User: An arginine sits amid the helices of a site on a pyridoxamine 5'-phosphate oxidase family protein from a Dehalococcoidia bacterium. How does my nanobody meet it?

Target: MIVGVERDSGPPSLSPSYYVMDGQDMLISTTSKRQKARSVRKNPEITLCVLDESFPFPYLTVYGKGAIDDDPTAALDVIIRIRERVSGKPLDEAGRKQAAETVEQEGRVALRVTPERFFSTPARAGQRRS

Starting nanobody: QVQLAESGGGLVQPGGSLRLSCSASGGFSGIYNVGWYRQAPGKQRELVASIYLGSNPYTNYADSVKGRFTISRDNVEKRVYLEMNNLKPEDTAVYYCNAGEVGSEYWGQGTQVTVSS

Computed backbone of the complex, before any changes:
């Protein structure tokens, strides 16, 4: 998934990220110092692009509001869920402790995206309904 | 600071059962993980079972206890249990509750489990 955020000047910042779902919301792991977090704290407007790399390259653009959750327990849960999604299996005790060390050492935060509008290709009818 | 209290240890015969309980002074608020460890005399402390307390909870077990021990959480009582069935002399140890927060780790005082005929 590609995350787009405004900057103080110049073009928007685009960066790849994994995400997990929490109900209708999308959760991203980042650090307090990265552009995603700095931009969202200043302006909550955020754009996400989820694409399929297979021809004909369908994609979903999500327009929404971002919020930073500074609770270390929330940041840890997002990292664990992302790592489990990537590996395809649950983390063990050591893996969870290592993830907790990462949250503390890197100043990890959770970025919560609340979707407001969607655009997809080739969803012509869905565009009017979403 | 979180303080942990274990209970439920004791003396049992081989094939018997015990239920260990762990409580935390503030409940398990902010705790992402609870583990049961054991240490037999002259041996290193080893993980027996653990439970992840996040949005999608799950459990892990040492191979030596799979199928005999069950870790569980009771949200109403605010306790974590270790149910130990079909106990063997090799299970004789001091059992410790361990709880993890981001940035902090807590240990209980331990409870003795002795499996002897």
């Amino acid at each position: 998934m590609i995350v787009g955020v405004e900057r103080d000047s110049g073009p928007p910042s685009l960066s790849p990220s994994y995400y997990v779902m929490d109900g209708q919301d999308m959760l991203i792991s980042t650090t307090s110092k990265r552009q995603k977090a700095r931009s969202v704290r200043k302006n909550p407007e955020i754009t996400l692009c989820v694409l399929d790399e297979s021809f004909p390259f369908p994609y979903l653009t999500v327009y929404g509001k971002g919020a930073i959750d500074d609770d270390p327990t929330a940041a840890l849960d997002v990292i664990i869920r992302i790592r489990e999604r990537v590996s395809g299996k649950p983390l063990d005790e050591a893996g969870r402790k290592q993830a907790a060390e990462t949250v503390e050492q890197e100043g990890r935060v959770a970025l919560r995206v609340t979707p407001e509008r969607f655009f997809s290709t080739p969803a012509r009818a869905g565009q009017r309904r979403s | 600071q979180v303080q942990l209290a274990e209970s439920g240890g004791g003396l049992v015969q081989p094939g018997g059962s015990l239920r260990l309980s762990c409580s935390a002074s503030g409940g398990f608020s902010g705790i992402y993980n609870v583990g049961w460890y054991r240490q037999a005399p002259g041996k290193q402390r080893e993980l027996v079972a653990s439970i992840y307390l996040g949005s999608n909870p799950y459990t892990n077990y040492a191979d030596s206890v799979k199928g005999r021990f069950t870790i569980s959480r009771d949200n109403v009582e605010k306790r974590v249990y270790l149910e130990m069935n079909n106990l063997k002399p090799e299970d004789t140890a001091v059992y410790y509750c361990n709880a993890g927060e981001v940035g902090s780790e807590y240990w209980g005082q331990g409870t003795q489990v002795t499996v002897s005929s």

Expert: Every structure and binding effect here is predicted; none of these binders has been made or tested. Numbering runs sequentially along each chain, without an antibody scheme. That arginine is target Arg96, which touches binder Tyr32 and Asn33 in CDR1, Ser50, Tyr52 and Tyr58 in CDR2, and framework Asn60. This nanobody is the current lead, and each design builds on whichever leads at the time.

User: Before I order Tyr58 to Trp with Glu105 to Phe, does the pair hurt binding?

Expert: Yes, predicted binding suffers badly, and no reliable pose emerges. Tyr58 hydrogen-bonds to target Glu84 and the Leu91 backbone, while Glu105 in CDR3 forms a salt bridge with target Lys97. Losing the hydroxyl, the charge or both could be responsible.

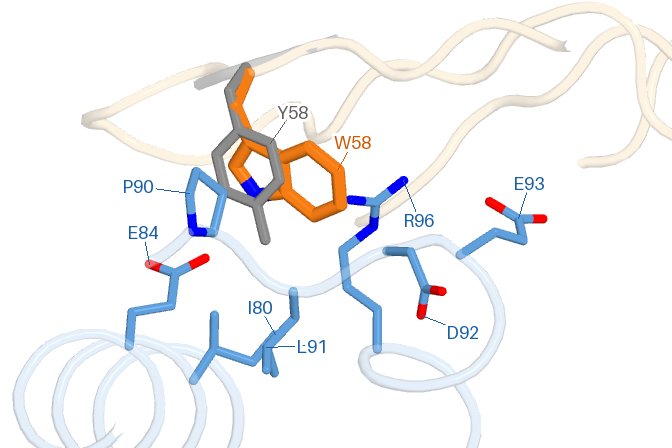
Tyr58 to Trp overlaid on the earlier pose, with the old side chain gray, the new one orange, and target residues including Glu84 and Leu91 blue. Dashes in these pictures mark polar contacts in a single prediction; the text counts only contacts that most of the models share.

User: Determine whether binding rises after Tyr52 to Asp, Ser55 to Thr and Tyr58 to Phe.

Expert: No, it is predicted to fall. In the current lead, Tyr52 and Ser55 hydrogen-bond to target Asp77. The mutant docks differently, with Asp52 and Phe58 at target Gln127 and Thr55 at target Pro115. Repulsion between Asp52 and target Asp77 may contribute.

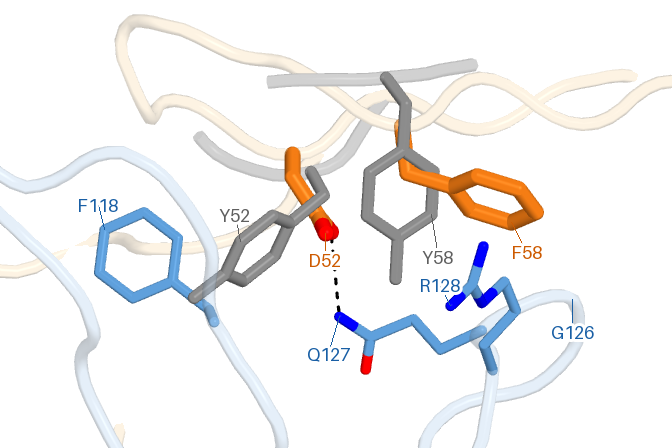
Tyr58 to Phe and Tyr52 to Asp near target Gln127 and Arg128, with the old binder overlaid on the new pose.

User: Would Tyr52 to Leu with Gly103 to His make a stronger or weaker binder?

Expert: Much weaker, by prediction, with no dependable placement. Leucine cannot reproduce the tyrosine's hydrogen bond to target Asp77, and histidine adds bulk in CDR3 where glycine only grazes target Glu104. Either could matter.

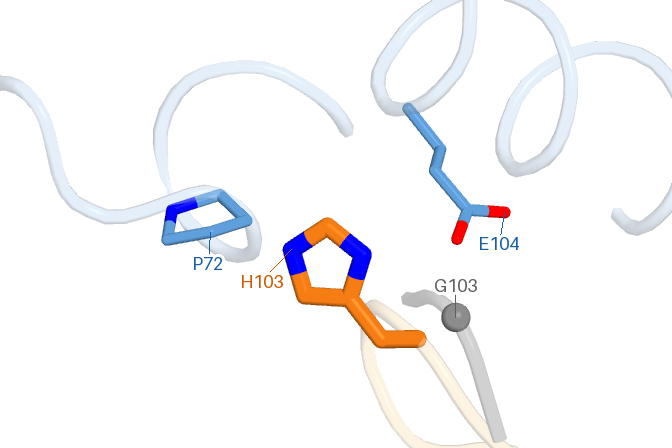
Gly103 to His overlaid on the earlier pose, near target Pro72 and Glu104.

User: Is Tyr52 to Glu with Gly103 to Pro harmful or helpful?

Expert: Harmful, the predictions suggest. The nanobody shifts, putting Glu52 against target Phe118 and Pro103 against target Asp52. An acid probably suits the original spot beside target Asp77 poorly, though proline may also reshape CDR3.

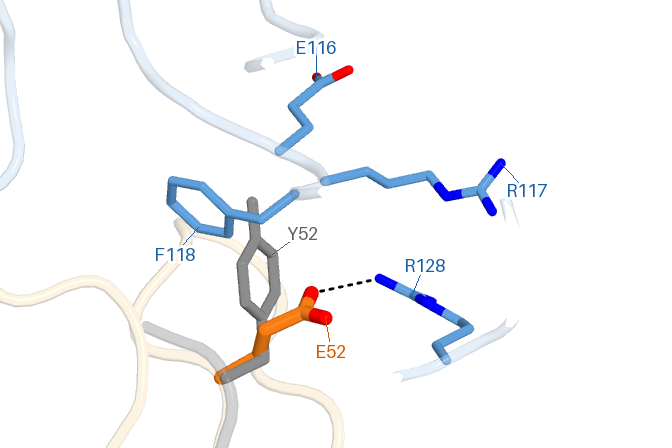
Tyr52 to Glu near target Arg117 and Phe118, with the old binder overlaid on the new pose.

User: Characterise the binding outcome of Glu105 to Lys.

Expert: Severely impaired binding is predicted, and the pose becomes uncertain. The mutation replaces the salt-bridge partner of target Lys97 with another positive charge. Since nothing else changes, it suggests that charge pairing matters here.

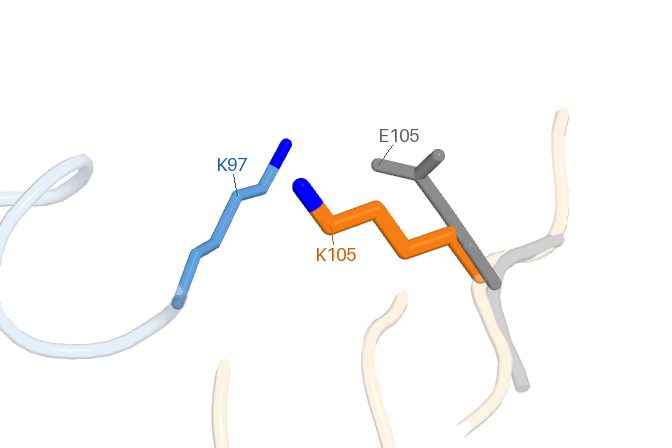
Glu105 to Lys overlaid on the earlier pose, beside target Lys97.

User: My colleague thinks Gly30 to Arg with Val102 to Ile binds more poorly than the current lead. Is that true?

Expert: No, predicted binding is comparable, and the current lead stays. Position 30 in CDR1 only brushes target Thr73 either way. In CDR3, Ile102 still rests on target Pro72, Leu76 and Glu104, trading Val103 for Ala100, so a similar branched side chain seems to do the same job.

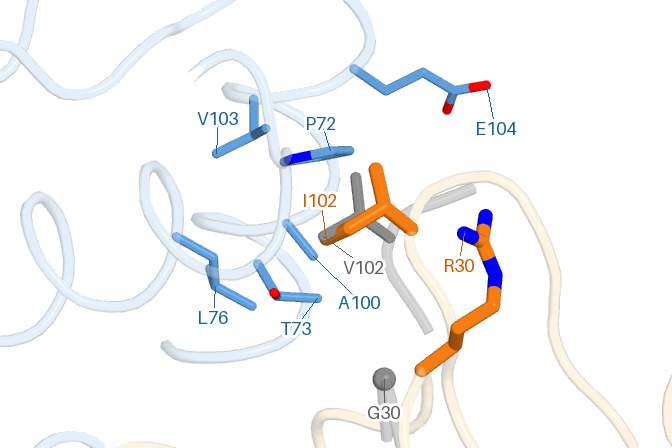
Val102 to Ile and Gly30 to Arg, with target Pro72, Thr73, Leu76 and Glu104.

User: Before I order Tyr32 to Gln with Tyr58 to Phe, does that hurt binding?

Expert: Yes, modelled binding suffers greatly, with no convincing pose. Glutamine puts a polar group where Tyr32 lies against target Leu76, Arg96 and Ala100. Phenylalanine keeps the ring at 58 but lacks its hydrogen-bonding hydroxyl. The effects cannot be separated.

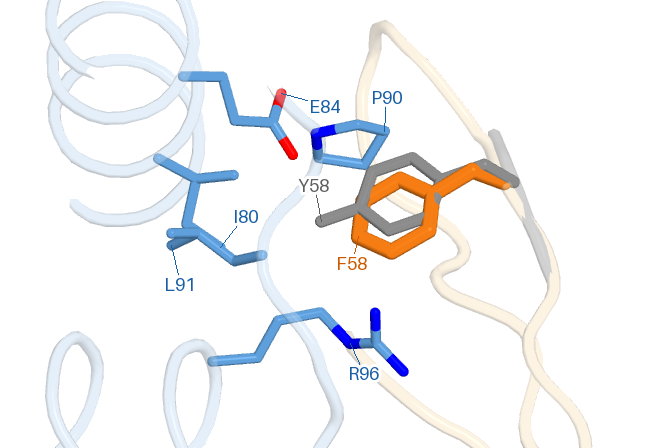
Tyr58 to Phe overlaid on the earlier pose, near target Glu84, Pro90 and Leu91.

User: Does binding rise after Gly30 to Ile, Ile51 to Leu and Tyr52 to Arg?

Expert: No, it falls steeply in the prediction, leaving no trustworthy pose. Binder positions 30 and 51 hardly touch the target, so suspicion falls on 52, where a positive charge replaces a ring lying against target Ile80 and Arg96. This design does not isolate it, however.

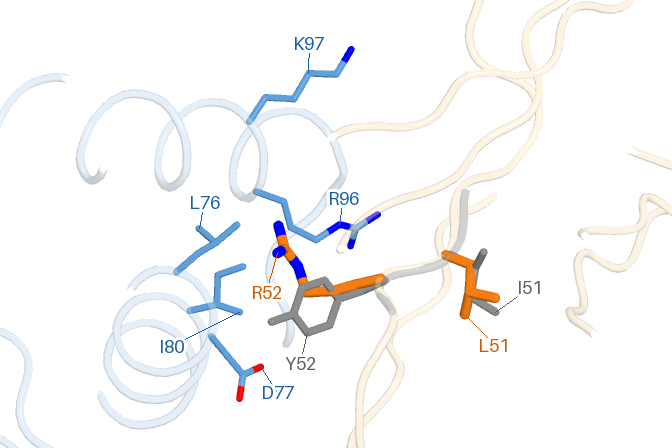
Tyr52 to Arg and Ile51 to Leu overlaid on the earlier pose, near target Asp77, Ile80 and Arg96.

User: Would Asn56 to Arg with Gly100 to Leu give a stronger or weaker binder?

Expert: Stronger, as predicted, so this becomes the current lead. Neither old residue has a steady contact. Leu100 in CDR3 now leans on target Lys97, plausibly burying the hydrocarbon part of that side chain. Arg56 in CDR2 lies near target Arg81, a like charge that does not explain a gain. Binder Leu47 and Tyr58 lose their packing against target Glu93 and Glu84, respectively.

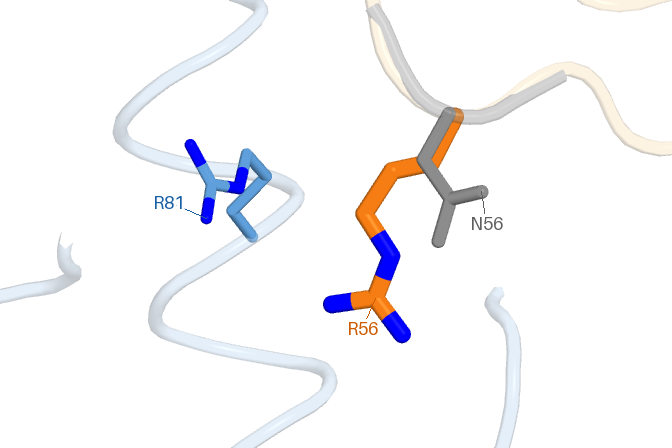
Asn56 to Arg beside target Arg81.

User: Is Tyr32 to Leu harmful or helpful?

Expert: Very harmful, according to the prediction, which finds no settled pose. Leucine is hydrophobic, but its shorter, branched shape may fail to cover the surface that tyrosine spans on target Leu76, Arg96 and Ala100.

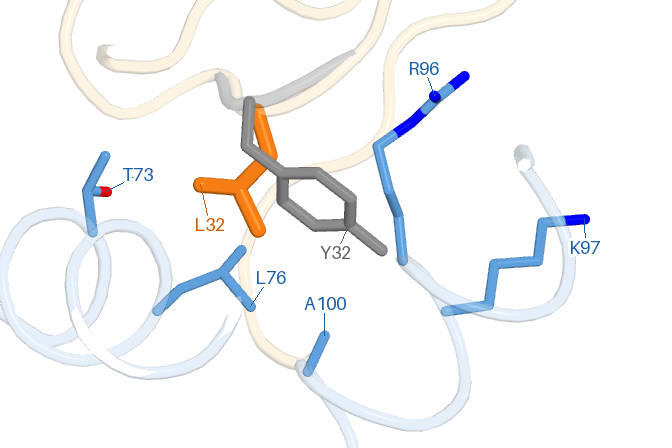
Tyr32 to Leu overlaid on the earlier pose, near target Leu76, Arg96 and Ala100.

User: Characterise the outcome of Asn33 to Tyr.

Expert: Predicted binding is greatly impaired, with no credible pose. The compact amide of Asn33 hydrogen-bonds to target Glu93 and Arg96. An amide can both donate and accept in little space, and a bulky ring probably cannot fit that arrangement.

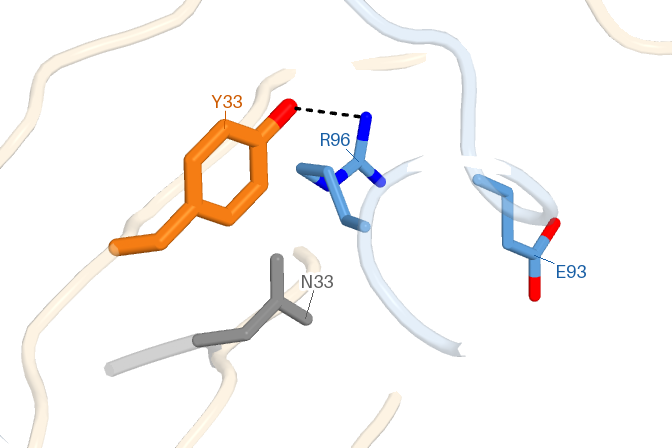
Asn33 to Tyr with target Glu93 and Arg96.

User: Is my colleague right that Tyr58 to Arg, Glu101 to Arg and Ser104 to Gly together weaken binding?

Expert: No, this design is predicted to bind more strongly, and it becomes the current lead. Arg58 touches target Pro90 just as the tyrosine does, and CDR3 positions 101 and 104 make no lasting contact before or after. These contacts leave the gain unexplained.

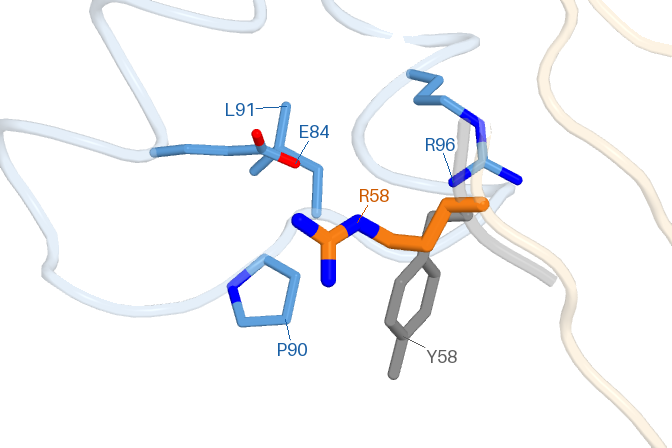
Tyr58 to Arg with target Glu84, Pro90, Leu91 and Arg96.

User: Before Gly54 to Ala goes on the order sheet, does it hurt binding?

Expert: Yes, computed binding suffers. Gly54 in CDR2 skims target Asp77, whereas alanine presses against it, and binder Arg58 loses touch with target Pro90. The added methyl may crowd the aspartate or restrict the loop's turn.

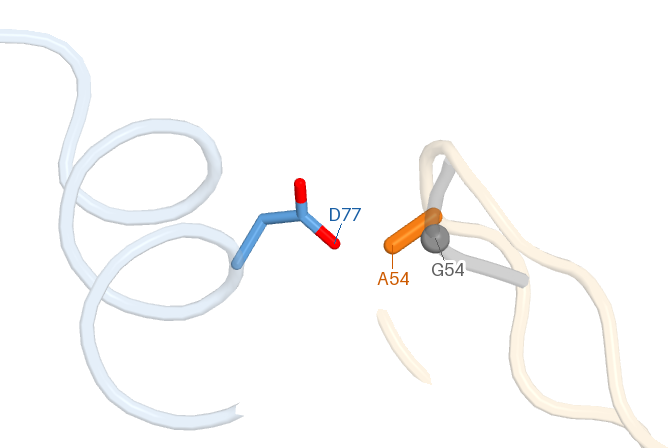
Gly54 to Ala beside target Asp77.

User: Determine whether binding rises after Tyr52 to Phe with Arg56 to Lys.

Expert: No, it is expected to fall. Phe52 keeps the packing on target Ile80 and Arg96 but loses the hydrogen bond to Asp77, while Lys56 remains a like charge near target Arg81. Binder Asn33 also loses its bond to target Arg96, and Arg58 leaves target Pro90. The missing hydroxyl is a likely cause, though not an isolated one.

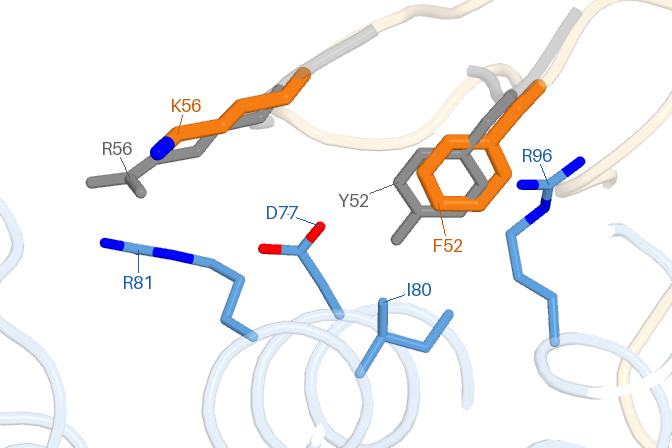
Tyr52 to Phe and Arg56 to Lys, with target Asp77, Ile80, Arg81 and Arg96.

User: Would Tyr32 to Asp make a stronger or weaker binder?

Expert: Far weaker in the prediction, without a clear pose. A short, charged side chain probably cannot replace the ring's packing against target Leu76 and Ala100, and target Asp77 may repel it.

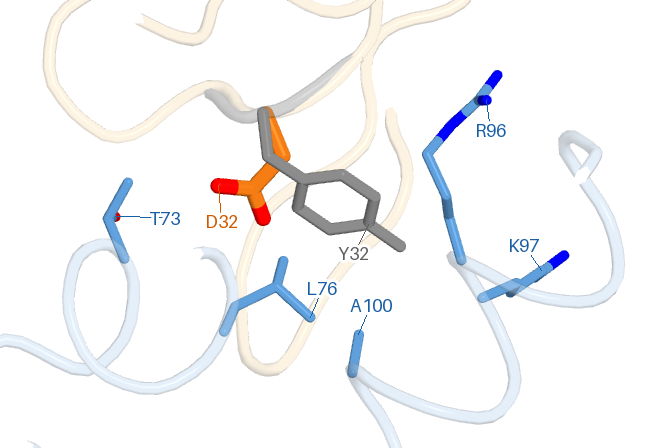
Tyr32 to Asp overlaid on the earlier pose, near target Leu76, Arg96 and Ala100.

User: Is Tyr32 to Met harmful or helpful?

Expert: Helpful, the predictions suggest, making this the current lead. Met32 keeps target Leu76 and exchanges Arg96 and Ala100 for Thr73 and Asp77. Binder Leu100 picks up the vacated residues, and Glu105 gains packing on target Lys97, although Arg58 loses target Pro90. A flexible, unbranched, nonpolar chain may find a fit unavailable to leucine, glutamine or aspartate.

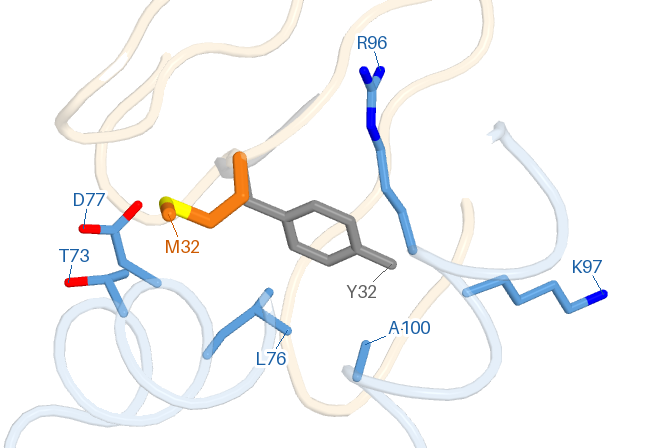
Tyr32 to Met with target Thr73, Leu76, Asp77 and Arg96.

User: Characterise the outcome of Asn33 to Tyr, Gly54 to Glu and Gly103 to Glu.

Expert: Predicted binding is heavily impaired, with no reliable placement. Tyr33 is already damaging alone in an earlier design, probably by disrupting the bonds to target Glu93 and Arg96. The new glutamates would also sit near target Asp77 and Glu104, which could repel them.

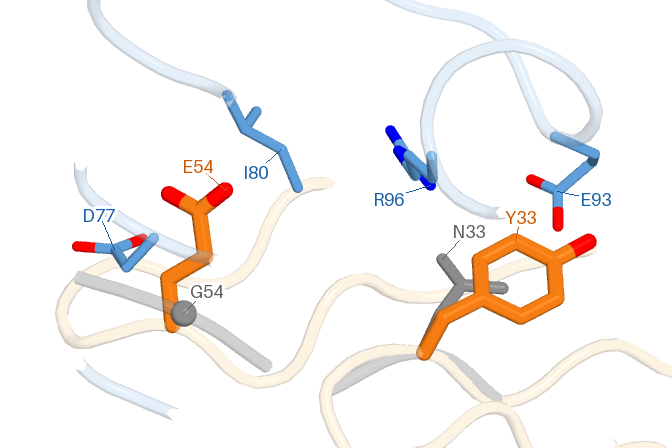
Asn33 to Tyr and Gly54 to Glu overlaid on the earlier pose, near target Asp77, Glu93 and Arg96.

User: Which design comes out best overall?

Expert: The one carrying Tyr32 to Met, Asn56 to Arg, Tyr58 to Arg, Gly100 to Leu, Glu101 to Arg and Ser104 to Gly. It is predicted to bind far better than the starting nanobody, with moderate confidence in its interface.

Final design: QVQLAESGGGLVQPGGSLRLSCSASGGFSGIMNVGWYRQAPGKQRELVASIYLGSRPRTNYADSVKGRFTISRDNVEKRVYLEMNNLKPEDTAVYYCNALRVGGEYWGQGTQVTVSS

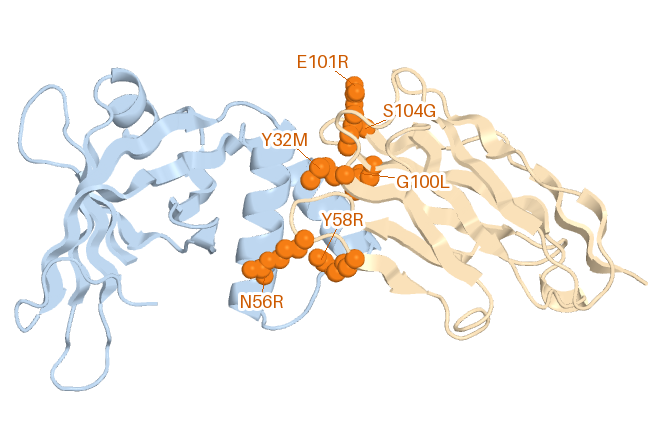
The whole final complex, with the target pale blue, the binder pale orange and side chains that differ from the start as orange spheres.

User: What does this target want from a binder?

Expert: The predictions favor well-matched polar contacts flanked by nonpolar packing. On the polar side, binder Asn33 bridges target Glu93 and Arg96, binder Tyr52 and Ser55 hydrogen-bond to target Asp77, and binder Glu105 pairs with target Lys97. The Tyr52 ring also covers target Ile80 and Arg96.

For packing, they favor methionine at binder position 32 and valine or isoleucine at 102, both against target Leu76. Binder Leu100 lies across target Arg96, Lys97 and Ala100. In the final model, binder Arg58 forms a salt bridge with target Glu84, despite sitting near Arg96. Leu100 and Arg58 each arrive with other mutations, so their individual worth is uncertain.

In the binder, the predictions argue against leucine or aspartate at 32, a bulky ring at 33, enlarging Gly54 and reversing the charge at 105. Replacing Tyr52 also looks best avoided: every design that does so fares worse in prediction, although each carries other mutations too.